User: The target is a bacterial VOC domain-containing protein, and the binder is a nanobody.

Target: MSETTKPNPVTPYLSVRNGIEAISFYEQAFGAEEAERYEFEGKLGHAALRINGGVIFMADEFPEHEAMTGNVAPPTLGDRTTFTISLQVDDADAWHQRAVEAGCTSIRDVTEEFFGRHGKVRDPYGHVWSLVTMKAKA

Starting nanobody: QVQLQESGGGLVQAGGSLRLSCAASGSIPYAYSKGWYRQAPGKQREFVAISLMQLISFAGSVKGRFTISRDNAKNTVYLQMNSLEPEDTAVYYCNVREYGKSYWGQGTQVTVSA

Predicted structure:
Amino acid sequence: MSETTKPNPVTPYLSVRNGIEAISFYEQAFGAEEAERYEFEGKLGHAALRINGGVIFMADEFPEHEAMTGNVAPPTLGDRTTFTISLQVDDADAWHQRAVEAGCTSIRDVTEEFFGRHGKVRDPYGHVWSLVTMKAKA
Amino acid sequence: QVQLQESGGGLVQAGGSLRLSCAASGSIPYAYSKGWYRQAPGKQREFVAISLMQLISFAGSVKGRFTISRDNAKNTVYLQMNSLEPEDTAVYYCNVREYGKSYWGQGTQVTVSA
């Protein structure tokens, strides 16, 4: 059975500007694989991206429909967001470096925490990601 | 496989109303898009209305006259068409999209007489 047709039970849905271009960015930065894309009125109406075995959704913002959507993209809110996506990965240092090389800004360089390695980036669309490699239990 | 079937078409006088139904033969639990399209003879299929996960939108020519709704218990989506005009005459198709698959119905004819 195709696993690309089943989202996570809890699936982040990102609102962005220039969502069609953002697909290529997430492919480069996080190794995303496009599982579905629907374009609507020259913008991204819906996309599903597989990242490291999980799924996120994404669409362009539609500020003229904010009453229906309930949100807008970070640039429309002064580049603020109310959440961080925690991405569990096998090598936080490598993932953080790849994200920065693709155009993310480091909020927090990768350091050793009690739970493992952790770094944090903001992507060019204003969304915030933690990159975490958890310690194996001793 | 899940199949879609449109119904509710027919002949109506200009200014009248019709409600189209699109029934699915089963659940499509990961559908992200439910929409209506139409095709007049000799023309390309054109967008009418869509319900995406984040918004509902209509073609400009039908805004304010058409609405879309659903009854999840019946696996059915509706297109309410009010203030019909002869230019609305077409075969109306239901479309549902989920990841990796798109479903189309067979169409239902709507004819609006002057």

Where does it sit?

Reply: It lies across the target's strands, between the N-terminal loop and a helical stretch. The nanobody's CDR2 covers target Tyr13, Tyr38 and Phe40, while CDR1 and CDR3 reach Glu36 and the N-terminal loop. Numbering is sequential along each chain. All structures and outcomes here come from prediction, not laboratory measurement.

User: The changes are all in the nanobody, and each candidate is compared with the parent, the best design so far. What does S33V+G100N do?

Reply: Computed binding stays about level, so the parent remains. In CDR1, Val33 reaches target Tyr38 and His46, where serine had no steady contact. However, CDR3's Asn100 loses glycine's backbone hydrogen bond to target Glu36, and binder Tyr30 leaves Lys6 and Pro7. The gains and losses may cancel.

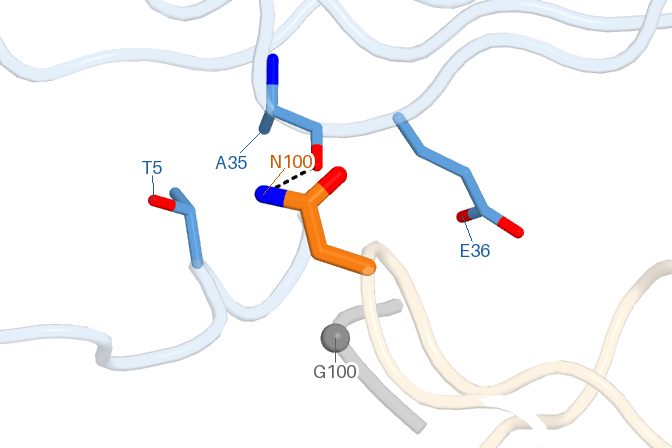
G100N beside target Thr5, Ala35 and Glu36, with the old side chain gray, the new one orange and target residues blue. Dashes in these pictures mark polar contacts in a single prediction; the text follows the consensus of the predictions, so the two can differ.

User: And S33V+S57I?

Reply: The pair is predicted to be tolerated, with no gain to carry forward. Val33 meets target Tyr38, and CDR2's Ile57 rests on Phe40 as serine did. The pose shifts, bringing binder Leu55 against the helix but costing hydrogen bonds to target Glu36 and His46.

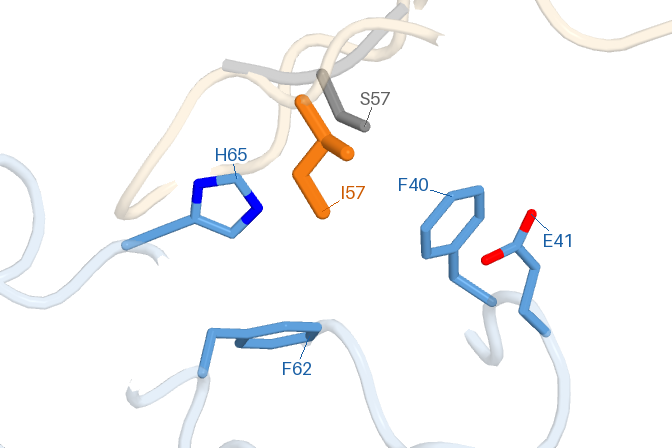
S57I with target Phe40, Glu41, Phe62 and His65.

User: What about P29F+K34M+M53F?

Reply: These are expected to hurt, and are dropped. No reliable pose emerges. Only Met53 had steady contacts, with target Tyr13 and Phe57. A rigid ring may fit there less well than flexible methionine, but the two CDR1 changes could also disturb the nanobody's shape.

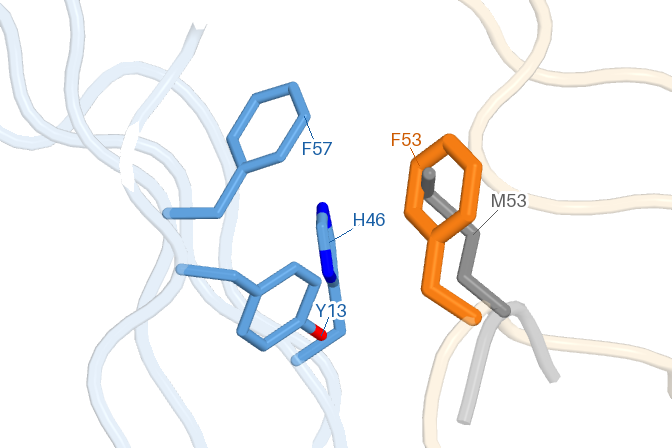
M53F with target Tyr13, His46 and Phe57.

User: How does Y30N+M53F+Y99E fare?

Reply: Computed binding goes down, so the parent stays. The model cannot place this candidate with confidence. It gives up Tyr30's ring against target Lys6 and Pro7, and Tyr99's packing and hydrogen bond at His46. M53F is shared with the previous candidate, but is never tested alone.

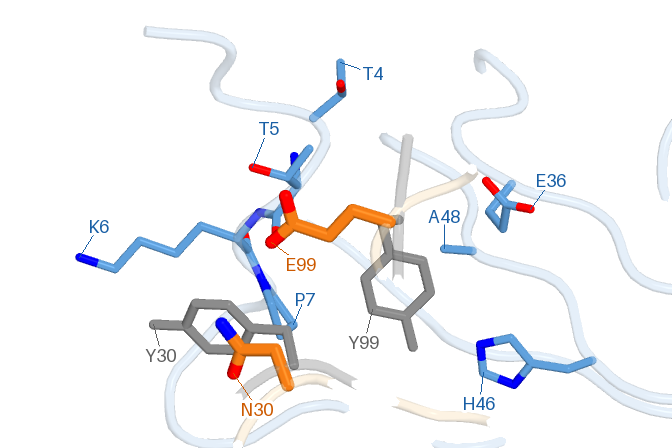
Y99E and Y30N laid onto the parent's pose, near target Thr5, Lys6, Pro7, Glu36 and His46.

User: What happens with S57G+Y99D?

Reply: Computed binding goes up sharply, and this becomes the parent. Asp99 trades tyrosine's broad contact with the strands for the N-terminal loop, touching target Thr4 and hydrogen bonding to Thr5, including its backbone. A short carboxylate is well suited to accepting such bonds. Gly57 only grazes target Phe40, and removing its side chain may let CDR2 settle differently. Either change could account for the gain.

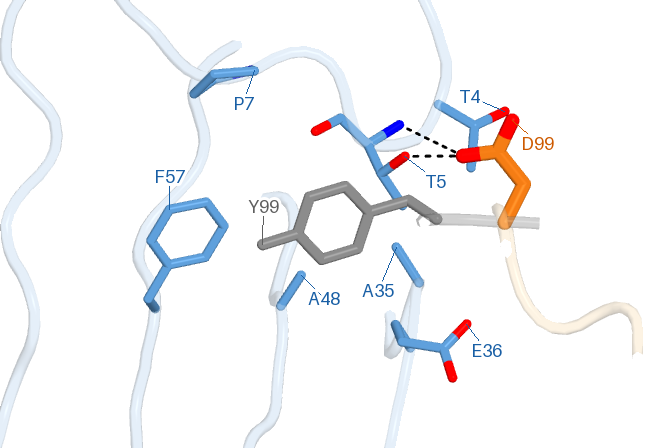
Y99D with target Thr4, Thr5, Glu36 and Phe57.

User: What is the effect of L55D+R97K?

Reply: It is predicted to be very damaging, and is discarded. There is no dependable pose. In the parent, Leu55 lies against target Phe40 and Phe62, an oily setting that probably disfavors a carboxylate. Arg97 rests on Tyr38 and forms a salt bridge with Glu36, though lysine at least keeps its charge.

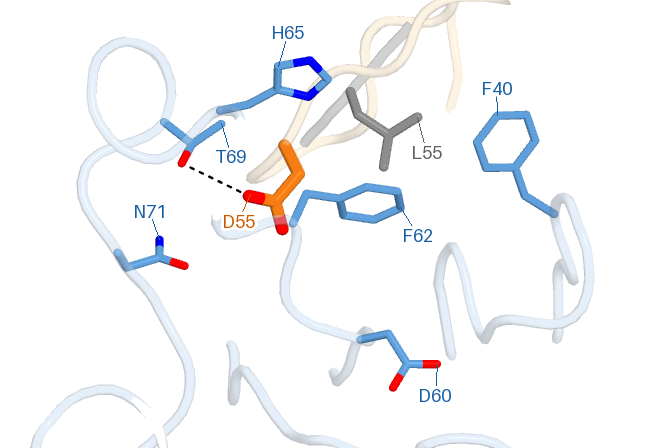
L55D with target Phe40, Asp60, Phe62 and His65.

User: And L55M+G100N?

Reply: This pair is expected to help, and it becomes the parent. Met55 keeps leucine's contacts with target Phe40 and Phe62 and extends to His65, as suits a longer, flexible hydrophobic chain. Binder Ile56 gains a backbone hydrogen bond to His65. Asn100 loses glycine's backbone bonds to Ala35 and Glu36, and Arg97's salt bridge goes too, so CDR2 seems the likelier source of the gain.

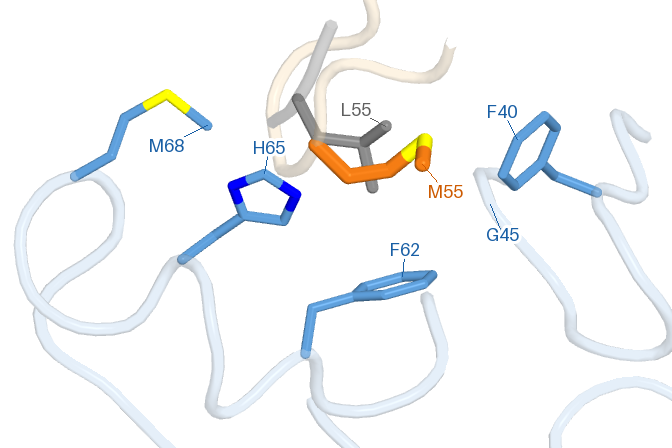
L55M with target Phe40, Gly45, Phe62 and His65.

User: What does Q54A+E98L do?

Reply: Computed binding hardly moves, and neither change is kept. Gln54 lay against target Tyr13, Ala59 and Thr69, which alanine only brushes. In CDR3, Leu98 touches Thr5 where glutamate touched Thr4, and binder Asp99 loses its bond to Thr5's backbone. Glutamine's contacts appear dispensable.

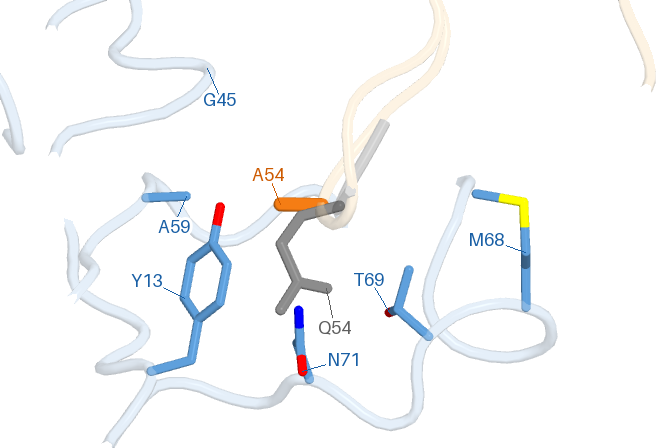
Q54A with target Tyr13, Ala59, Thr69 and Asn71.

User: How about S33V+Q54A+M55A?

Reply: Computed binding goes down, leaving the parent in place. Val33 adds packing on target Tyr38 and His46, and Ala54 moves to Phe62, but Ala55 no longer reaches Phe40. Binder Met53 also loses target Phe57, and Asp99 its bond to Thr5's backbone. Shortening neighboring side chains may leave CDR2 underpacked.

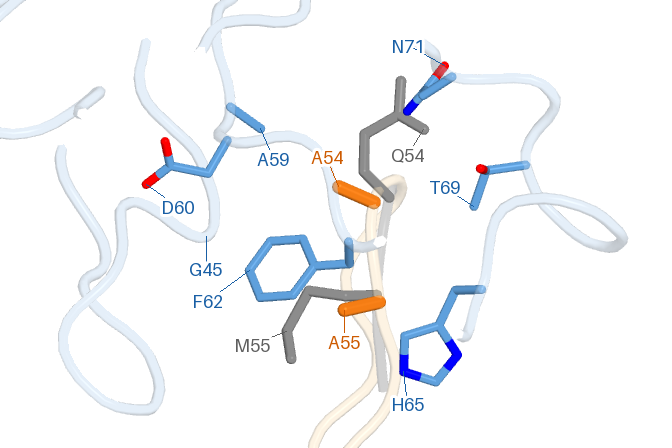
Q54A and M55A with target Ala59, Phe62, His65 and Thr69.

User: And S33V+R97F?

Reply: These are expected to hurt badly, and are dropped. Val33 again meets target Tyr38 and His46, while Phe97 adds Glu36 and Arg37 to arginine's contact with Tyr38. Binder Asp99 loses its bond to Thr5's backbone, but the contacts don't explain so large a fall. Since S33V was tolerated in other pairs, suspicion falls on putting an uncharged ring beside acidic Glu36.

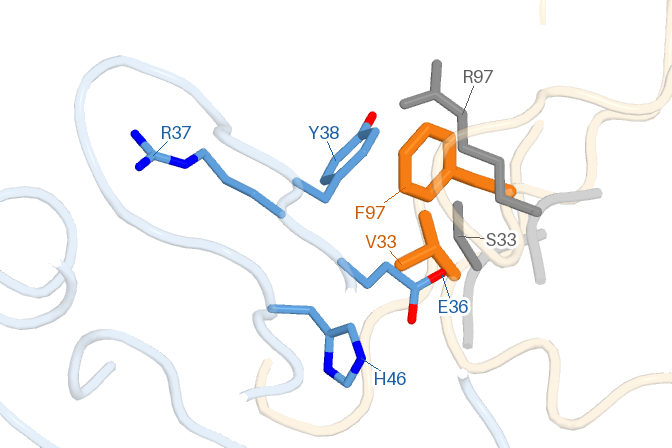
R97F and S33V with target Glu36, Arg37, Tyr38 and His46.

User: What comes of S33G+F58Y+D99Y?

Reply: The set is predicted to be advantageous, making it the new parent. Tyr99 gives up aspartate's hydrogen bonds to target Thr5, but lies along Thr5, Lys6 and Glu36 and keeps the backbone bond to Glu36. Gly33 loses serine's faint touch on Tyr38, and CDR2's Tyr58 skims Phe40 and Glu41 as phenylalanine did. Binder Ile56 regains target Met68. No single change can be credited.

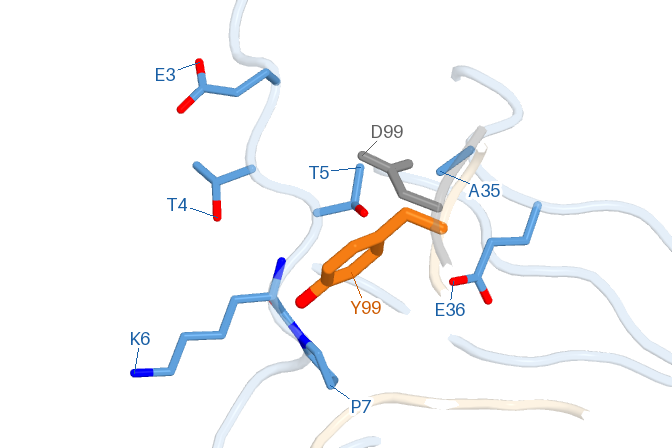
D99Y with target Thr5, Lys6, Pro7 and Glu36.

User: What about G57I+Y99D?

Reply: Computed binding goes down steeply, so the parent holds. Ile57 presses on target Phe40 and His65, which glycine left largely free. Binder Met55 loses Phe40, and Ile56 its backbone bond to His65. Asp99 makes only glancing contacts and no bonds to Thr5. Isoleucine was tolerated in the starting design, but its bulk may displace this version of CDR2.

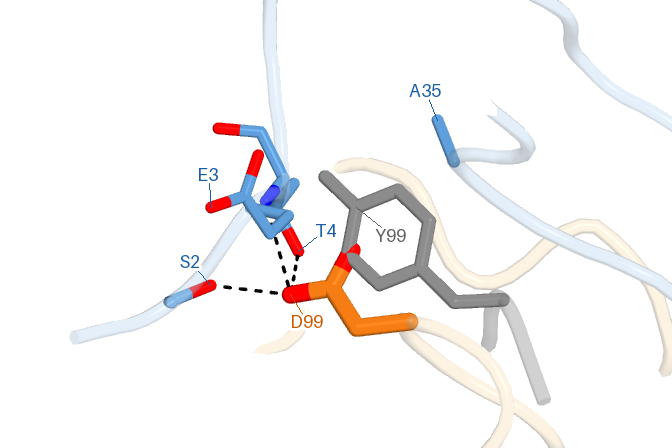
Y99D near target Ser2, Glu3, Thr4 and Ala35, with the parent laid onto the new pose.

User: And Y30F+R97K?

Reply: Both are predicted to be tolerated, without an advantage, so the parent is unchanged. Phe30 sits on target Lys6 and Pro7 just as tyrosine did, suggesting that the hydroxyl matters little. Lys97 keeps the charge and the contact with Tyr38. That points to L55D as the main trouble in L55D+R97K, although the parent differed.

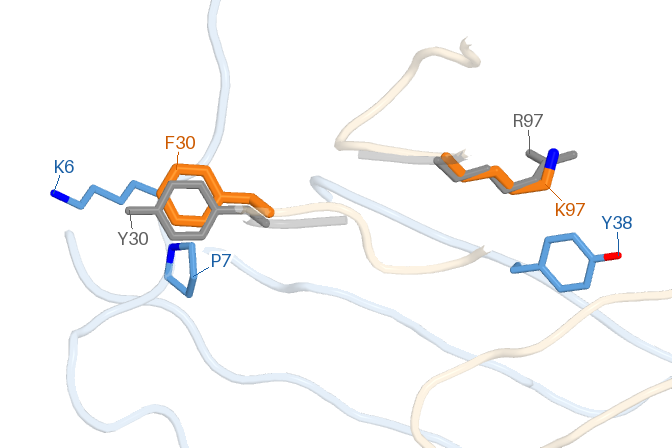
Y30F and R97K with target Lys6, Pro7 and Tyr38.

User: How does Q54A+Y99D fare?

Reply: Computed binding goes up, and both changes are carried forward. Ala54 keeps target Tyr13 while releasing Ala59 and Thr69. Asp99 exchanges tyrosine's packing on Lys6 and Glu36 for hydrogen bonds to Thr5, and binder Tyr30 and Glu98 gain Thr4. This hold on the loop may outweigh having aspartate's charge near Glu36. Set beside G57I+Y99D, it suggests that aspartate's value depends on how CDR2 sits.

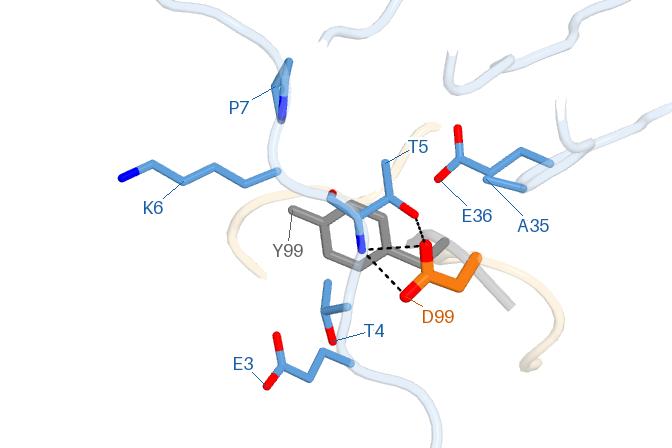
Y99D with target Thr4, Thr5, Lys6 and Glu36.

User: What does M55A+G57I do?

Reply: It is predicted to be severely damaging, and is set aside. Of methionine's contacts with target Phe40, Gly45, Phe62 and His65, Ala55 retains only Phe62. Ile57 adds packing on Tyr38 and Phe40, but bulk there apparently cannot replace the longer side chain at 55.

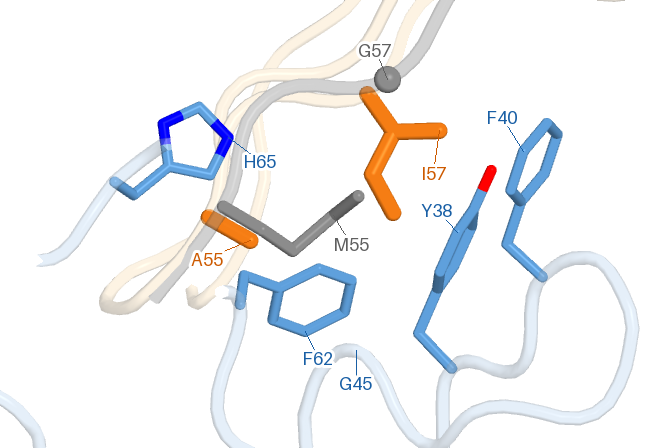
M55A and G57I with target Tyr38, Phe40, Gly45, Phe62 and His65.

User: And G57K+R97E?

Reply: Computed binding goes down by a large margin, so the parent stays. Lys57 gains a salt bridge with target Glu41 and touches Phe40 and His65, while binder Met55 loses Gly45. Glu97 still rests on Tyr38, but binder Tyr30 and Glu98 lose Thr4. Crowding at 57 and extra negative charge near target Glu36 are both plausible causes.

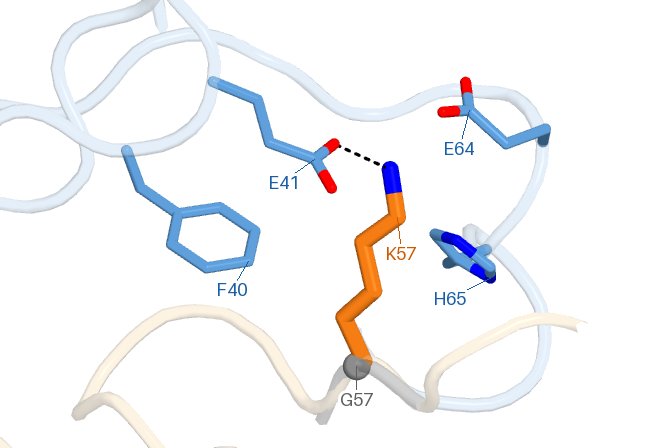
G57K near target Phe40, Glu41, Glu64 and His65, with the parent laid onto the new pose.

User: Which design is best overall?

Reply: The one from Q54A+Y99D. Relative to the start it carries S33G+Q54A+L55M+S57G+F58Y+Y99D+G100N, with a confidently modelled interface and far stronger predicted binding.

Final nanobody: QVQLQESGGGLVQAGGSLRLSCAASGSIPYAYGKGWYRQAPGKQREFVAISLMAMIGYAGSVKGRFTISRDNAKNTVYLQMNSLEPEDTAVYYCNVREDNKSYWGQGTQVTVSA

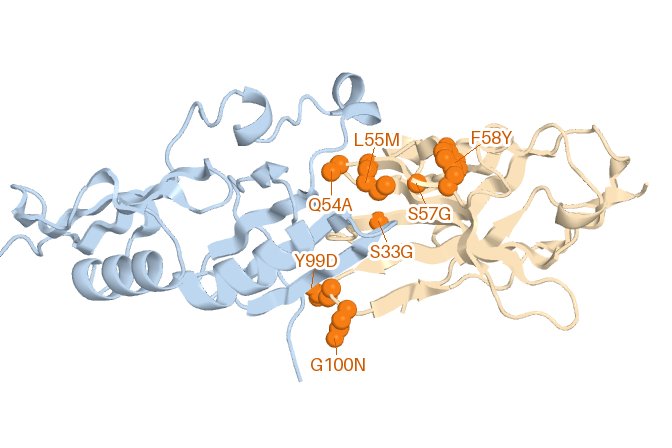
The whole final complex, with the target pale blue, the nanobody pale orange and side chains that differ from the start as orange spheres.

User: What does this target want from a binder?

Reply: The predictions favor a hydrophobic CDR2 over the target's aromatic patch. Binder Met55 spans target Phe40, Phe62 and His65, Met53 meets Tyr13 and Phe57, and Ile56 packs on Met68 and bonds through its backbone to His65. Binder Tyr32, Ile50 and Leu52 cover target Tyr38, and framework Phe47 rests on Phe40. Alanine suffices at binder position 54, while glycine is favored at 57.

At the other end, they favor an aromatic ring at binder position 30 against target Lys6 and Pro7, and arginine or lysine at 97 on Tyr38. Position 99 can take aspartate that hydrogen bonds to Thr5, or tyrosine that packs along the loop, depending on the other changes.

They argue against aspartate or alanine at 55, bulk at 57 once Met55 is present, phenylalanine or glutamate at 97, and possibly phenylalanine at 53. All of these came with other changes, so each warning is an inference.